A tryptophan on a helix was the landmark of the site, joined by aliphatic side chains and a polar stretch of glutamate and glutamine. The target was a helix-turn-helix transcriptional regulator from Synechococcales, possibly one domain of it, and the binder was an antibody Fv.

Target: MGETAKPELTAATCITPAEMRVLQELEQGHSNKAIAAALIVSPRTVESHMANLLAKTGCQSRTQLLLWAIGGRSAGDKVLWEGQV

Starting design: VH: DVQLQESGPSLVKPSQTLSLTCSVTGDSISPRILSWIRKFPGNRLEYMGYVLNVELKGYNPSLKSRISITRDTSKNQYYLDLNSVTTEDTATYYCANHSQDYWGQGTLVTVSA VL: DIVLTQSPATLSVTPGNSVSLSCRASQSVGFKVHWYQQKSHESPRLLIKYAYLLNSGIPSRFRGRGRGTRFRLSINSVETEDFGMYFCQQSYRGPRTFGGGTKLEIK

Predicted starting complex, target first:
Amino acid sequence: MGETAKPELTAATCITPAEMRVLQELEQGHSNKAIAAALIVSPRTVESHMANLLAKTGCQSRTQLLLWAIGGRSAGDKVLWEGQV
Amino acid sequence: DVQLQESGPSLVKPSQTLSLTCSVTGDSISPRILSWIRKFPGNRLEYMGYVLNVELKGYNPSLKSRISITRDTSKNQYYLDLNSVTTEDTATYYCANHSQDYWGQGTLVTVSA
Amino acid sequence: DIVLTQSPATLSVTPGNSVSLSCRASQSVGFKVHWYQQKSHESPRLLIKYAYLLNSGIPSRFRGRGRGTRFRLSINSVETEDFGMYFCQQSYRGPRTFGGGTKLEIK
Repeated sequence: MGETAKPELTAATCITPAEMRVLQELEQGHSNKAIAAALIVSPRTVESHMANLLAKTGCQSRTQLLLWAIGGRSAGDKVLWEGQV
Repeated sequence: DVQLQESGPSLVKPSQTLSLTCSVTGDSISPRILSWIRKFPGNRLEYMGYVLNVELKGYNPSLKSRISITRDTSKNQYYLDLNSVTTEDTATYYCANHSQDYWGQGTLVTVSA
Repeated sequence: DIVLTQSPATLSVTPGNSVSLSCRASQSVGFKVHWYQQKSHESPRLLIKYAYLLNSGIPSRFRGRGRGTRFRLSINSVETEDFGMYFCQQSYRGPRTFGGGTKLEIK
């Protein structure tokens, strides 16, 4: 039995609730500024969450992340968010 | 917040093009991903496709090349065109934002000779 | 296409009791399952997104869980306004697909 967490499960559990909220706003087509306003956070905080989402999903652009989120790209089937289990 | 309203004909003849408009109000300036969904008699829902802009759109393969979804940002409107309709395209048509937390009220379109 | 199978097709319940609705996917969809309610003559209403997240304005008696291929929507202490159709939807891979629905009706 391996001590190392399974890479896919570890990547899935790394999407935080804050990052998930940003992802939901991105899915609506909002700009980073509009997302910041909707979530009552700074634009820099949104940019940080975006960078983390790109890294976690393996997307290299905001457009790729959007496609991943809306089901237009299959690259991210290894990334899961677990609110609880 | 956002309000969506479908408009267009309620009756279309077979082989014609079904054309619907979705008008978006409320948060009117920001671009939005818009989806079209239809509900057939018997409560079956079908996701038809989405559009953000000319470069970011996707269509349900079941509709093949019959479907076109476009937008006019200056009018804050989105359009559905479905070519070569048959009676099997009779359904209530909805527009919704991408996350589908805002839906229009729906418009029934009947395809009949 | 990813097929979502909802069961049961009809669920009869006395108000005050709790229910659980099932949605099974033909292949893994991760956590990208969403739940909708549709009452007669109304548009669908989003209840739960991403398997677990309660949509704004939805009562906390609604809860979602699951991942992969098996998902459930629970309603604790069903109220009279809860009767209607419930649909699951996956957004993991295009095209998005809906389940066939579960009708929740008064017993």

Nothing was measured in a laboratory: all structures were predicted, and each effect was judged from the computed interface. Numbering runs sequentially along each chain. Binder residues are marked heavy or light, and unmarked residues belong to the target.

At the start, light Phe31 and light Lys32 lay against Trp68. Light Tyr50 covered Met20 and Leu23 and hydrogen-bonded to Glu27, while the heavy chain reached Gln28, His30, Leu66 and Ile70.

## Mutant 1: heavy D101T

Heavy Asp101, in CDR-H3, had no lasting contact with the target. With threonine there, predicted binding was essentially unchanged. The new residue grazed Gln24 and Gln28, and in a shifted pose light Lys49 formed a salt bridge with Glu27. The swap was not kept.

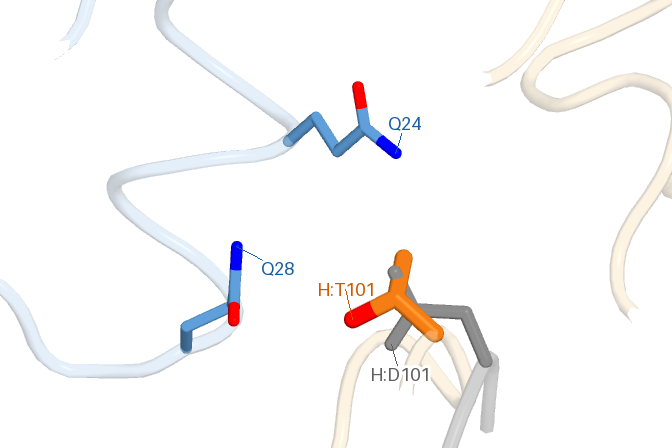
Heavy D101T beside Gln24 and Gln28, with the old side chain gray, the new one orange and target residues blue. Only one of the repeated predictions is pictured each time, with dashes for its possible hydrogen bonds; the text goes by what most predictions agree on, which may be fewer bonds.

## Mutant 2: light N55Q

Light Asn55, in CDR-L2, also lacked a steady partner. The mutant was predicted to bind better and became the working design. Glutamine hydrogen-bonded to Gln24, probably because its extra methylene brought the amide within reach. The binder also shifted, bringing heavy Ile33 against Gln28 and Gly29.

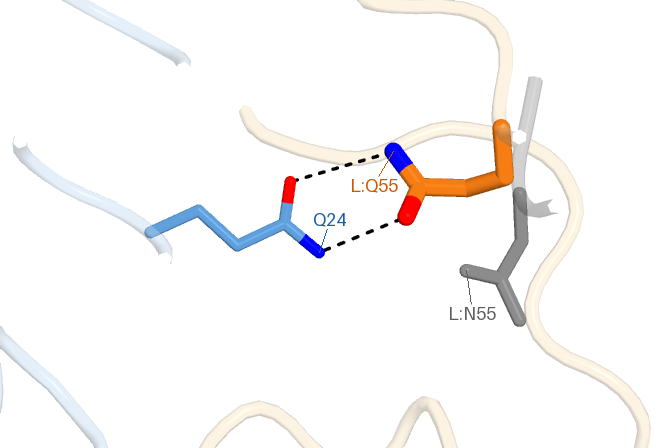
Light N55Q beside Gln24.

## Mutant 3: heavy D101T

Heavy Asp101 now brushed Gln24. Threonine was predicted to be harmless but no improvement, and was set aside. It only skimmed Gln24 and Gln28, which suggested a position too peripheral to matter much.

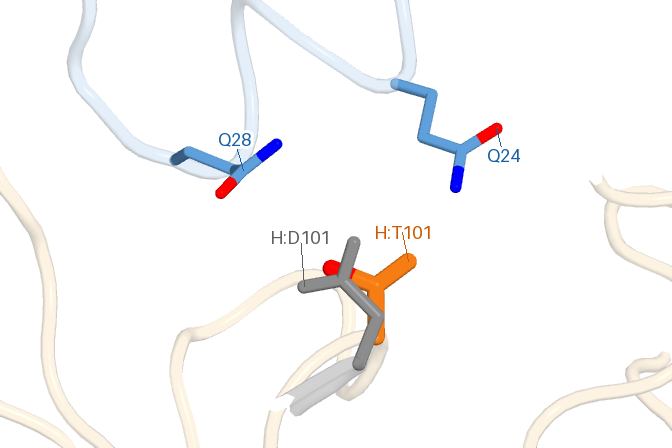
Heavy D101T with Gln24 and Gln28.

## Mutant 4: light R93E

Light Arg93, in CDR-L3, made glancing contact with Gly71. Reversing its charge left predicted binding about the same, so arginine stayed. Glutamate touched Gly71 just as lightly, and apparently neither charge had a partner there.

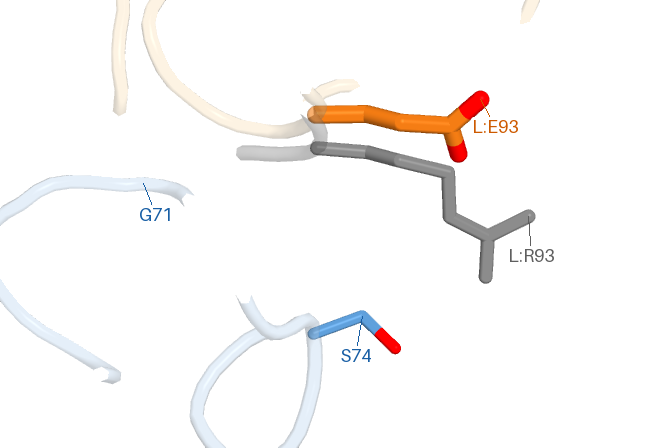
Light R93E near Gly71 and Ser74.

## Mutant 5: light F31L + light L53F

Light Phe31, in CDR-L1, rested on Ile15, Met20 and Trp68, and light Leu53, in CDR-L2, on Met20 and Arg21. The pair came out behind in the prediction and was dropped. Light Leu31 reached only Ala12, while light Phe53 took up Ile15 and Met20. The binder moved and light Tyr50 lost its hold on Gln24, a plausible cost that could not be assigned to either swap.

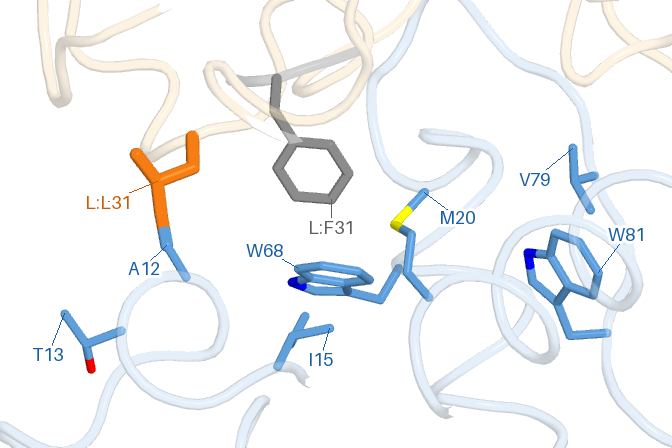
Light F31L with Ala12, Ile15, Met20 and Trp68.

## Mutant 6: heavy D101T + light A51I

Heavy Asp101 grazed Gln24, and light Ala51, in CDR-L2, touched nothing consistently. Predicted binding was improved, and both swaps entered the working design. Heavy Thr101 remained marginal, but light Ile51 met Trp81 and light Tyr52 settled on Met20. Since heavy D101T alone had been neutral, the gain probably depended on the isoleucine, whose larger nonpolar side chain could reach the indole.

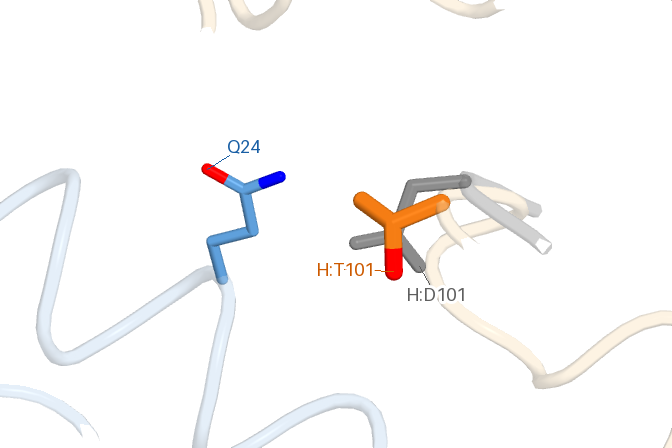
Heavy D101T next to Gln24.

## Mutant 7: heavy P31N + heavy S99Y + light F31T

Heavy Pro31 skimmed Gln28 and His30, and heavy Ser99 hydrogen-bonded to Gln28. Light Phe31 sat among Ile15, Met20, Leu23, Trp68 and Trp81. The mutant was predicted to bind far worse and was discarded. It could not be placed reliably on the target, so no contacts explained the loss. Crowding by tyrosine, a looser loop without proline and lost nonpolar surface were all possible.

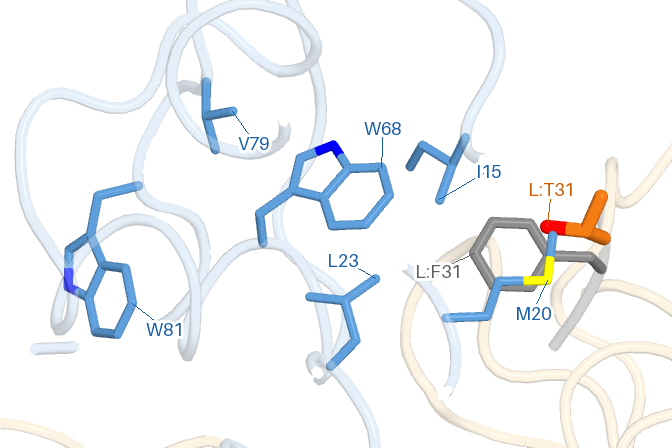
Light F31T with Ile15, Met20, Leu23, Trp68 and Trp81.

## Mutant 8: light Y50W

Light Tyr50, in CDR-L2, lay across Met20, Leu23 and Gln24 and hydrogen-bonded to Glu27. The swap was computed to be strongly unfavorable, and tyrosine was retained. Tryptophan covered the same residues but lost the bond to Glu27, and light Phe31 left Leu23. The indole probably could not put a donor where the tyrosine hydroxyl had met the carboxylate.

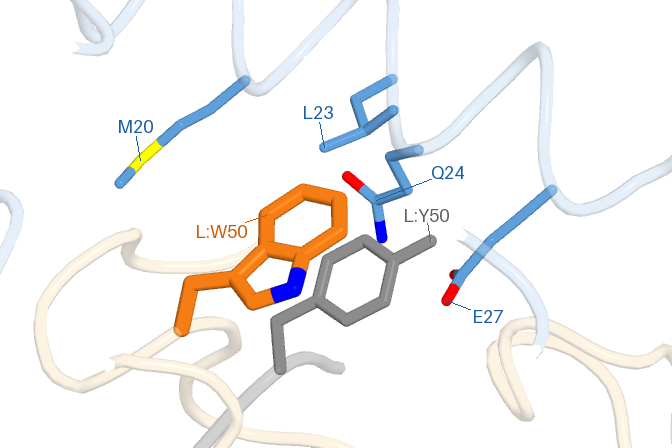
Light Y50W with Met20, Leu23, Gln24 and Glu27.

## Mutant 9: heavy R32K + heavy S99A + light F31L

Heavy Arg32, in CDR-H1, bonded to the backbone of Gln28 and Gly29 and leaned on His30. Heavy Ser99 bonded to Gln28, and light Phe31 occupied its nonpolar patch. This mutant came out ahead in the prediction and became the working design.

In the new pose, heavy Lys32 and heavy Ala99 both held Gln28 through their backbones, and heavy Ile33 gained Ile70. Light Leu31 kept only Trp68. Better seating of the heavy chain may have outweighed the lost packing, but no swap could be credited individually.

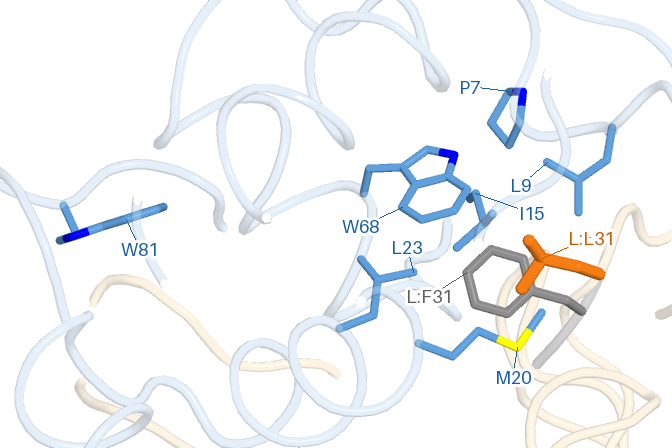
Light F31L amid Ile15, Met20, Leu23, Trp68 and Trp81.

## Mutant 10: heavy I33L

Heavy Ile33, in CDR-H1, touched Gln28, Gly29 and Ile70 and shared a backbone hydrogen bond with Gln28. Leucine reduced predicted binding and was rejected. The binder shifted, leaving this position in contact with Ile70 alone. Because the two residues are isomers, shape was the likely cause, with isoleucine branching closer to the backbone.

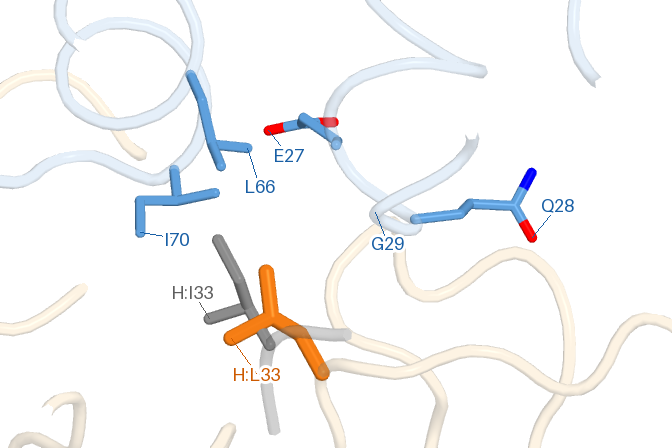
Heavy I33L with Gln28, Gly29 and Ile70.

## Mutant 11: heavy L52W

Heavy Leu52, in CDR-H2, made no stable contact. Tryptophan was predicted to be helpful and was carried forward. Its rings reached Gly29, Leu66, Ile70 and Val85. Covering this nonpolar surface apparently more than repaid the loss of the backbone bonds from heavy Lys32 and heavy Ile33 to Gln28.

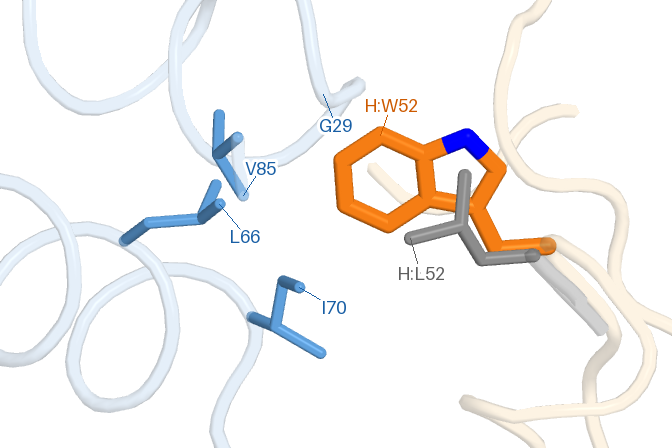
Heavy L52W with Gly29, Leu66, Ile70 and Val85.

## Mutant 12: heavy H98Q

Heavy His98, in CDR-H3, bonded to Gln28 through its backbone, lay against Ile70 and hydrogen-bonded to that residue's backbone. Predicted binding was sharply reduced, so histidine stayed. Glutamine touched Glu27 and Ile70 without those bonds, and in the altered pose heavy Ile33 and heavy Trp52 both left Ile70. The rigid imidazole may have helped position its neighbors.

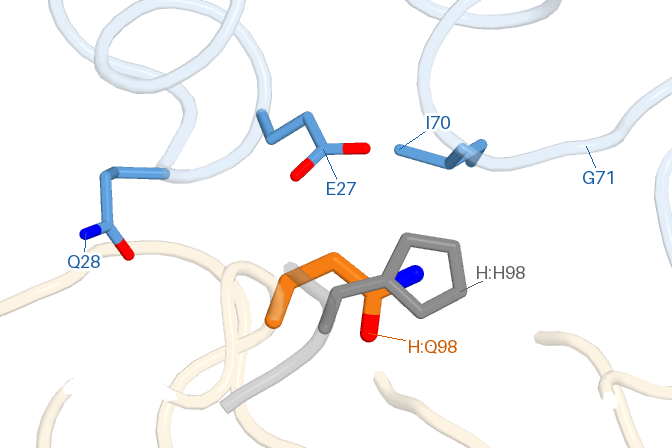
Heavy H98Q with Glu27, Gln28, Ile70 and Gly71.

## Mutant 13: heavy H98V + light Y52G

Heavy His98 bridged Gln28 and Ile70, while light Tyr52, in CDR-L2, rested on Met20. The mutant came out far behind in the prediction and was not kept. Valine, like glutamine, touched Glu27 and Ile70 without hydrogen bonds, and glycine offered Met20 nothing. The pose moved, and either swap could have contributed.

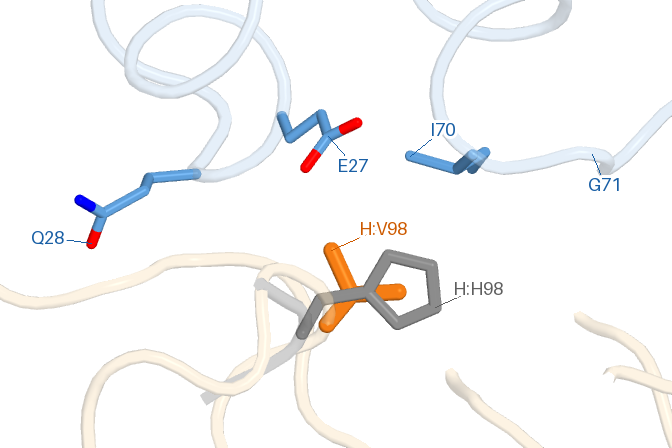
Heavy H98V with Glu27, Gln28, Ile70 and Gly71.

## Mutant 14: heavy W52L + light L31F

Heavy Trp52 covered Gly29, Leu66, Ile70 and Val85, and light Leu31 now lay on Ala11 and Ile15. Restoring both starting residues was predicted to be very harmful, and the working design stood. Heavy Leu52 made no steady contact. Light Phe31 regained Met20, Leu23 and Trp68, but the binder shifted and light Tyr50 lost its bonds to the backbone of Leu23 and Gln24. Given mutant 11, losing the tryptophan likely explained at least part of the decline.

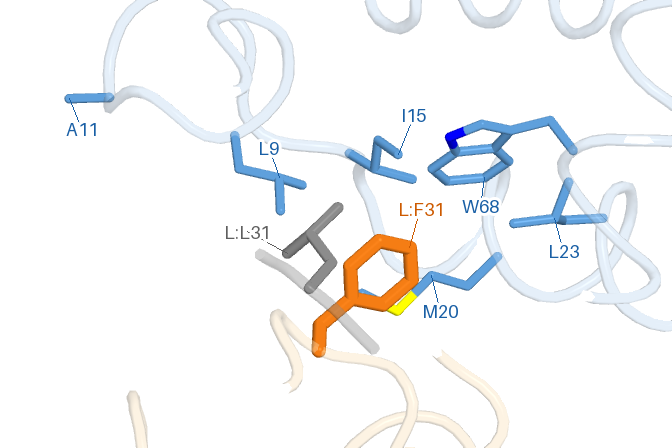
Light L31F with Ala11, Ile15, Met20, Leu23 and Trp68.

## Mutant 15: heavy I33V + heavy H98Q + light L31F

Heavy Ile33 and heavy His98 each contacted Gln28 and Ile70, and light Leu31 touched Ala11 and Ile15. The combination was computed to be unfavorable and was dropped. Heavy Val33 gained a backbone bond to Gln28 but lost Ile70, and heavy Gln98 again lacked the histidine's bonds. Light Phe31 packed broadly, while light Tyr50 again lost its bonds to the target backbone. The decline was milder than with heavy H98Q alone, so the other swaps may have partly compensated.

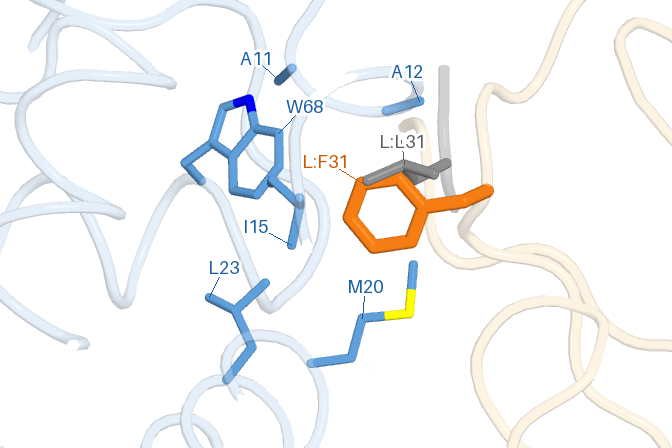
Light L31F with Ala11, Ala12, Ile15, Met20, Leu23 and Trp68.

## Mutant 16: heavy E55D + light L53Y

Heavy Glu55, in CDR-H2, lay against Leu80, and light Leu53 against Pro17, Met20 and Arg21. The mutant was predicted to bind much worse, and neither swap was kept. The shorter aspartate lost Leu80. Tyrosine bonded to the backbone of Ala12 and Ile15, but the binder moved, and light Leu31, light Lys49 and light Tyr50 each gave up contact. The bulkier ring may have displaced the light chain, although its effect was not isolated.

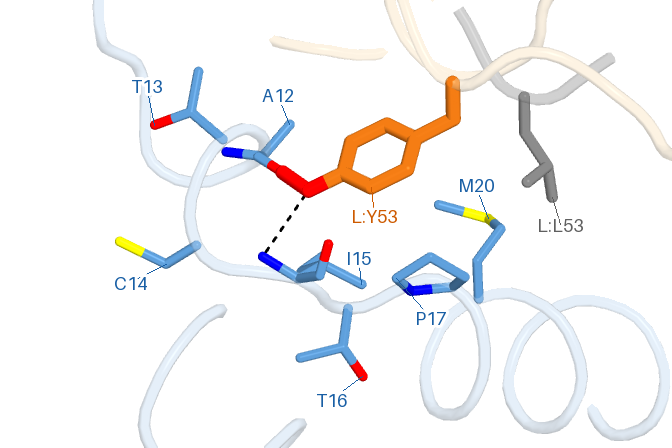
Light L53Y with Ala12, Ile15, Pro17 and Met20.

## The resulting design

The best design was mutant 11, which was predicted to bind far better than the start. It carried heavy R32K + L52W + S99A + D101T and light F31L + A51I + N55Q.

Final design: VH: DVQLQESGPSLVKPSQTLSLTCSVTGDSISPKILSWIRKFPGNRLEYMGYVWNVELKGYNPSLKSRISITRDTSKNQYYLDLNSVTTEDTATYYCANHAQTYWGQGTLVTVSA VL: DIVLTQSPATLSVTPGNSVSLSCRASQSVGLKVHWYQQKSHESPRLLIKYIYLLQSGIPSRFRGRGRGTRFRLSINSVETEDFGMYFCQQSYRGPRTFGGGTKLEIK

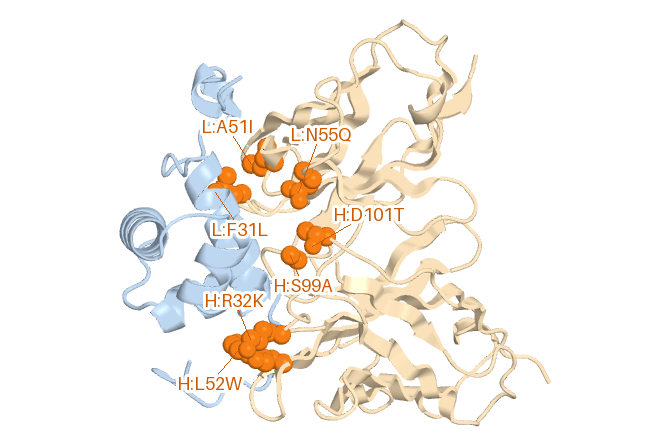
The final complex, with the target pale blue, the binder pale orange and side chains that differ from the start as orange spheres.

On the light chain, the predictions favored tyrosine at position 50, packing along Met20, Leu23 and Gln24 while bonding to Glu27, and glutamine at 55 to reach Gln24. Light Lys49 and light Arg96 formed salt bridges with Glu27, and light Lys32 held Trp68, although none of these was varied. Isoleucine at light 51 appeared useful, but its Trp81 contact did not persist. Leucine at light 31 and 53 was supported only by combined swaps.

On the heavy chain, the predictions favored a cluster around Ile70: isoleucine at 33, a broad tryptophan at 52 and a hydrogen-bonding histidine at 98, with the CDR-H3 backbone holding Gln28. They disfavored replacing that histidine, putting leucine at heavy 33 or enlarging light Tyr50 to tryptophan. Mutants with an aromatic at light 53 or tyrosine at heavy 99 also fell behind, though always alongside other swaps. Larger side chains tended to help predicted binding where the old residue had not reached the target, and to hurt where it was already well seated.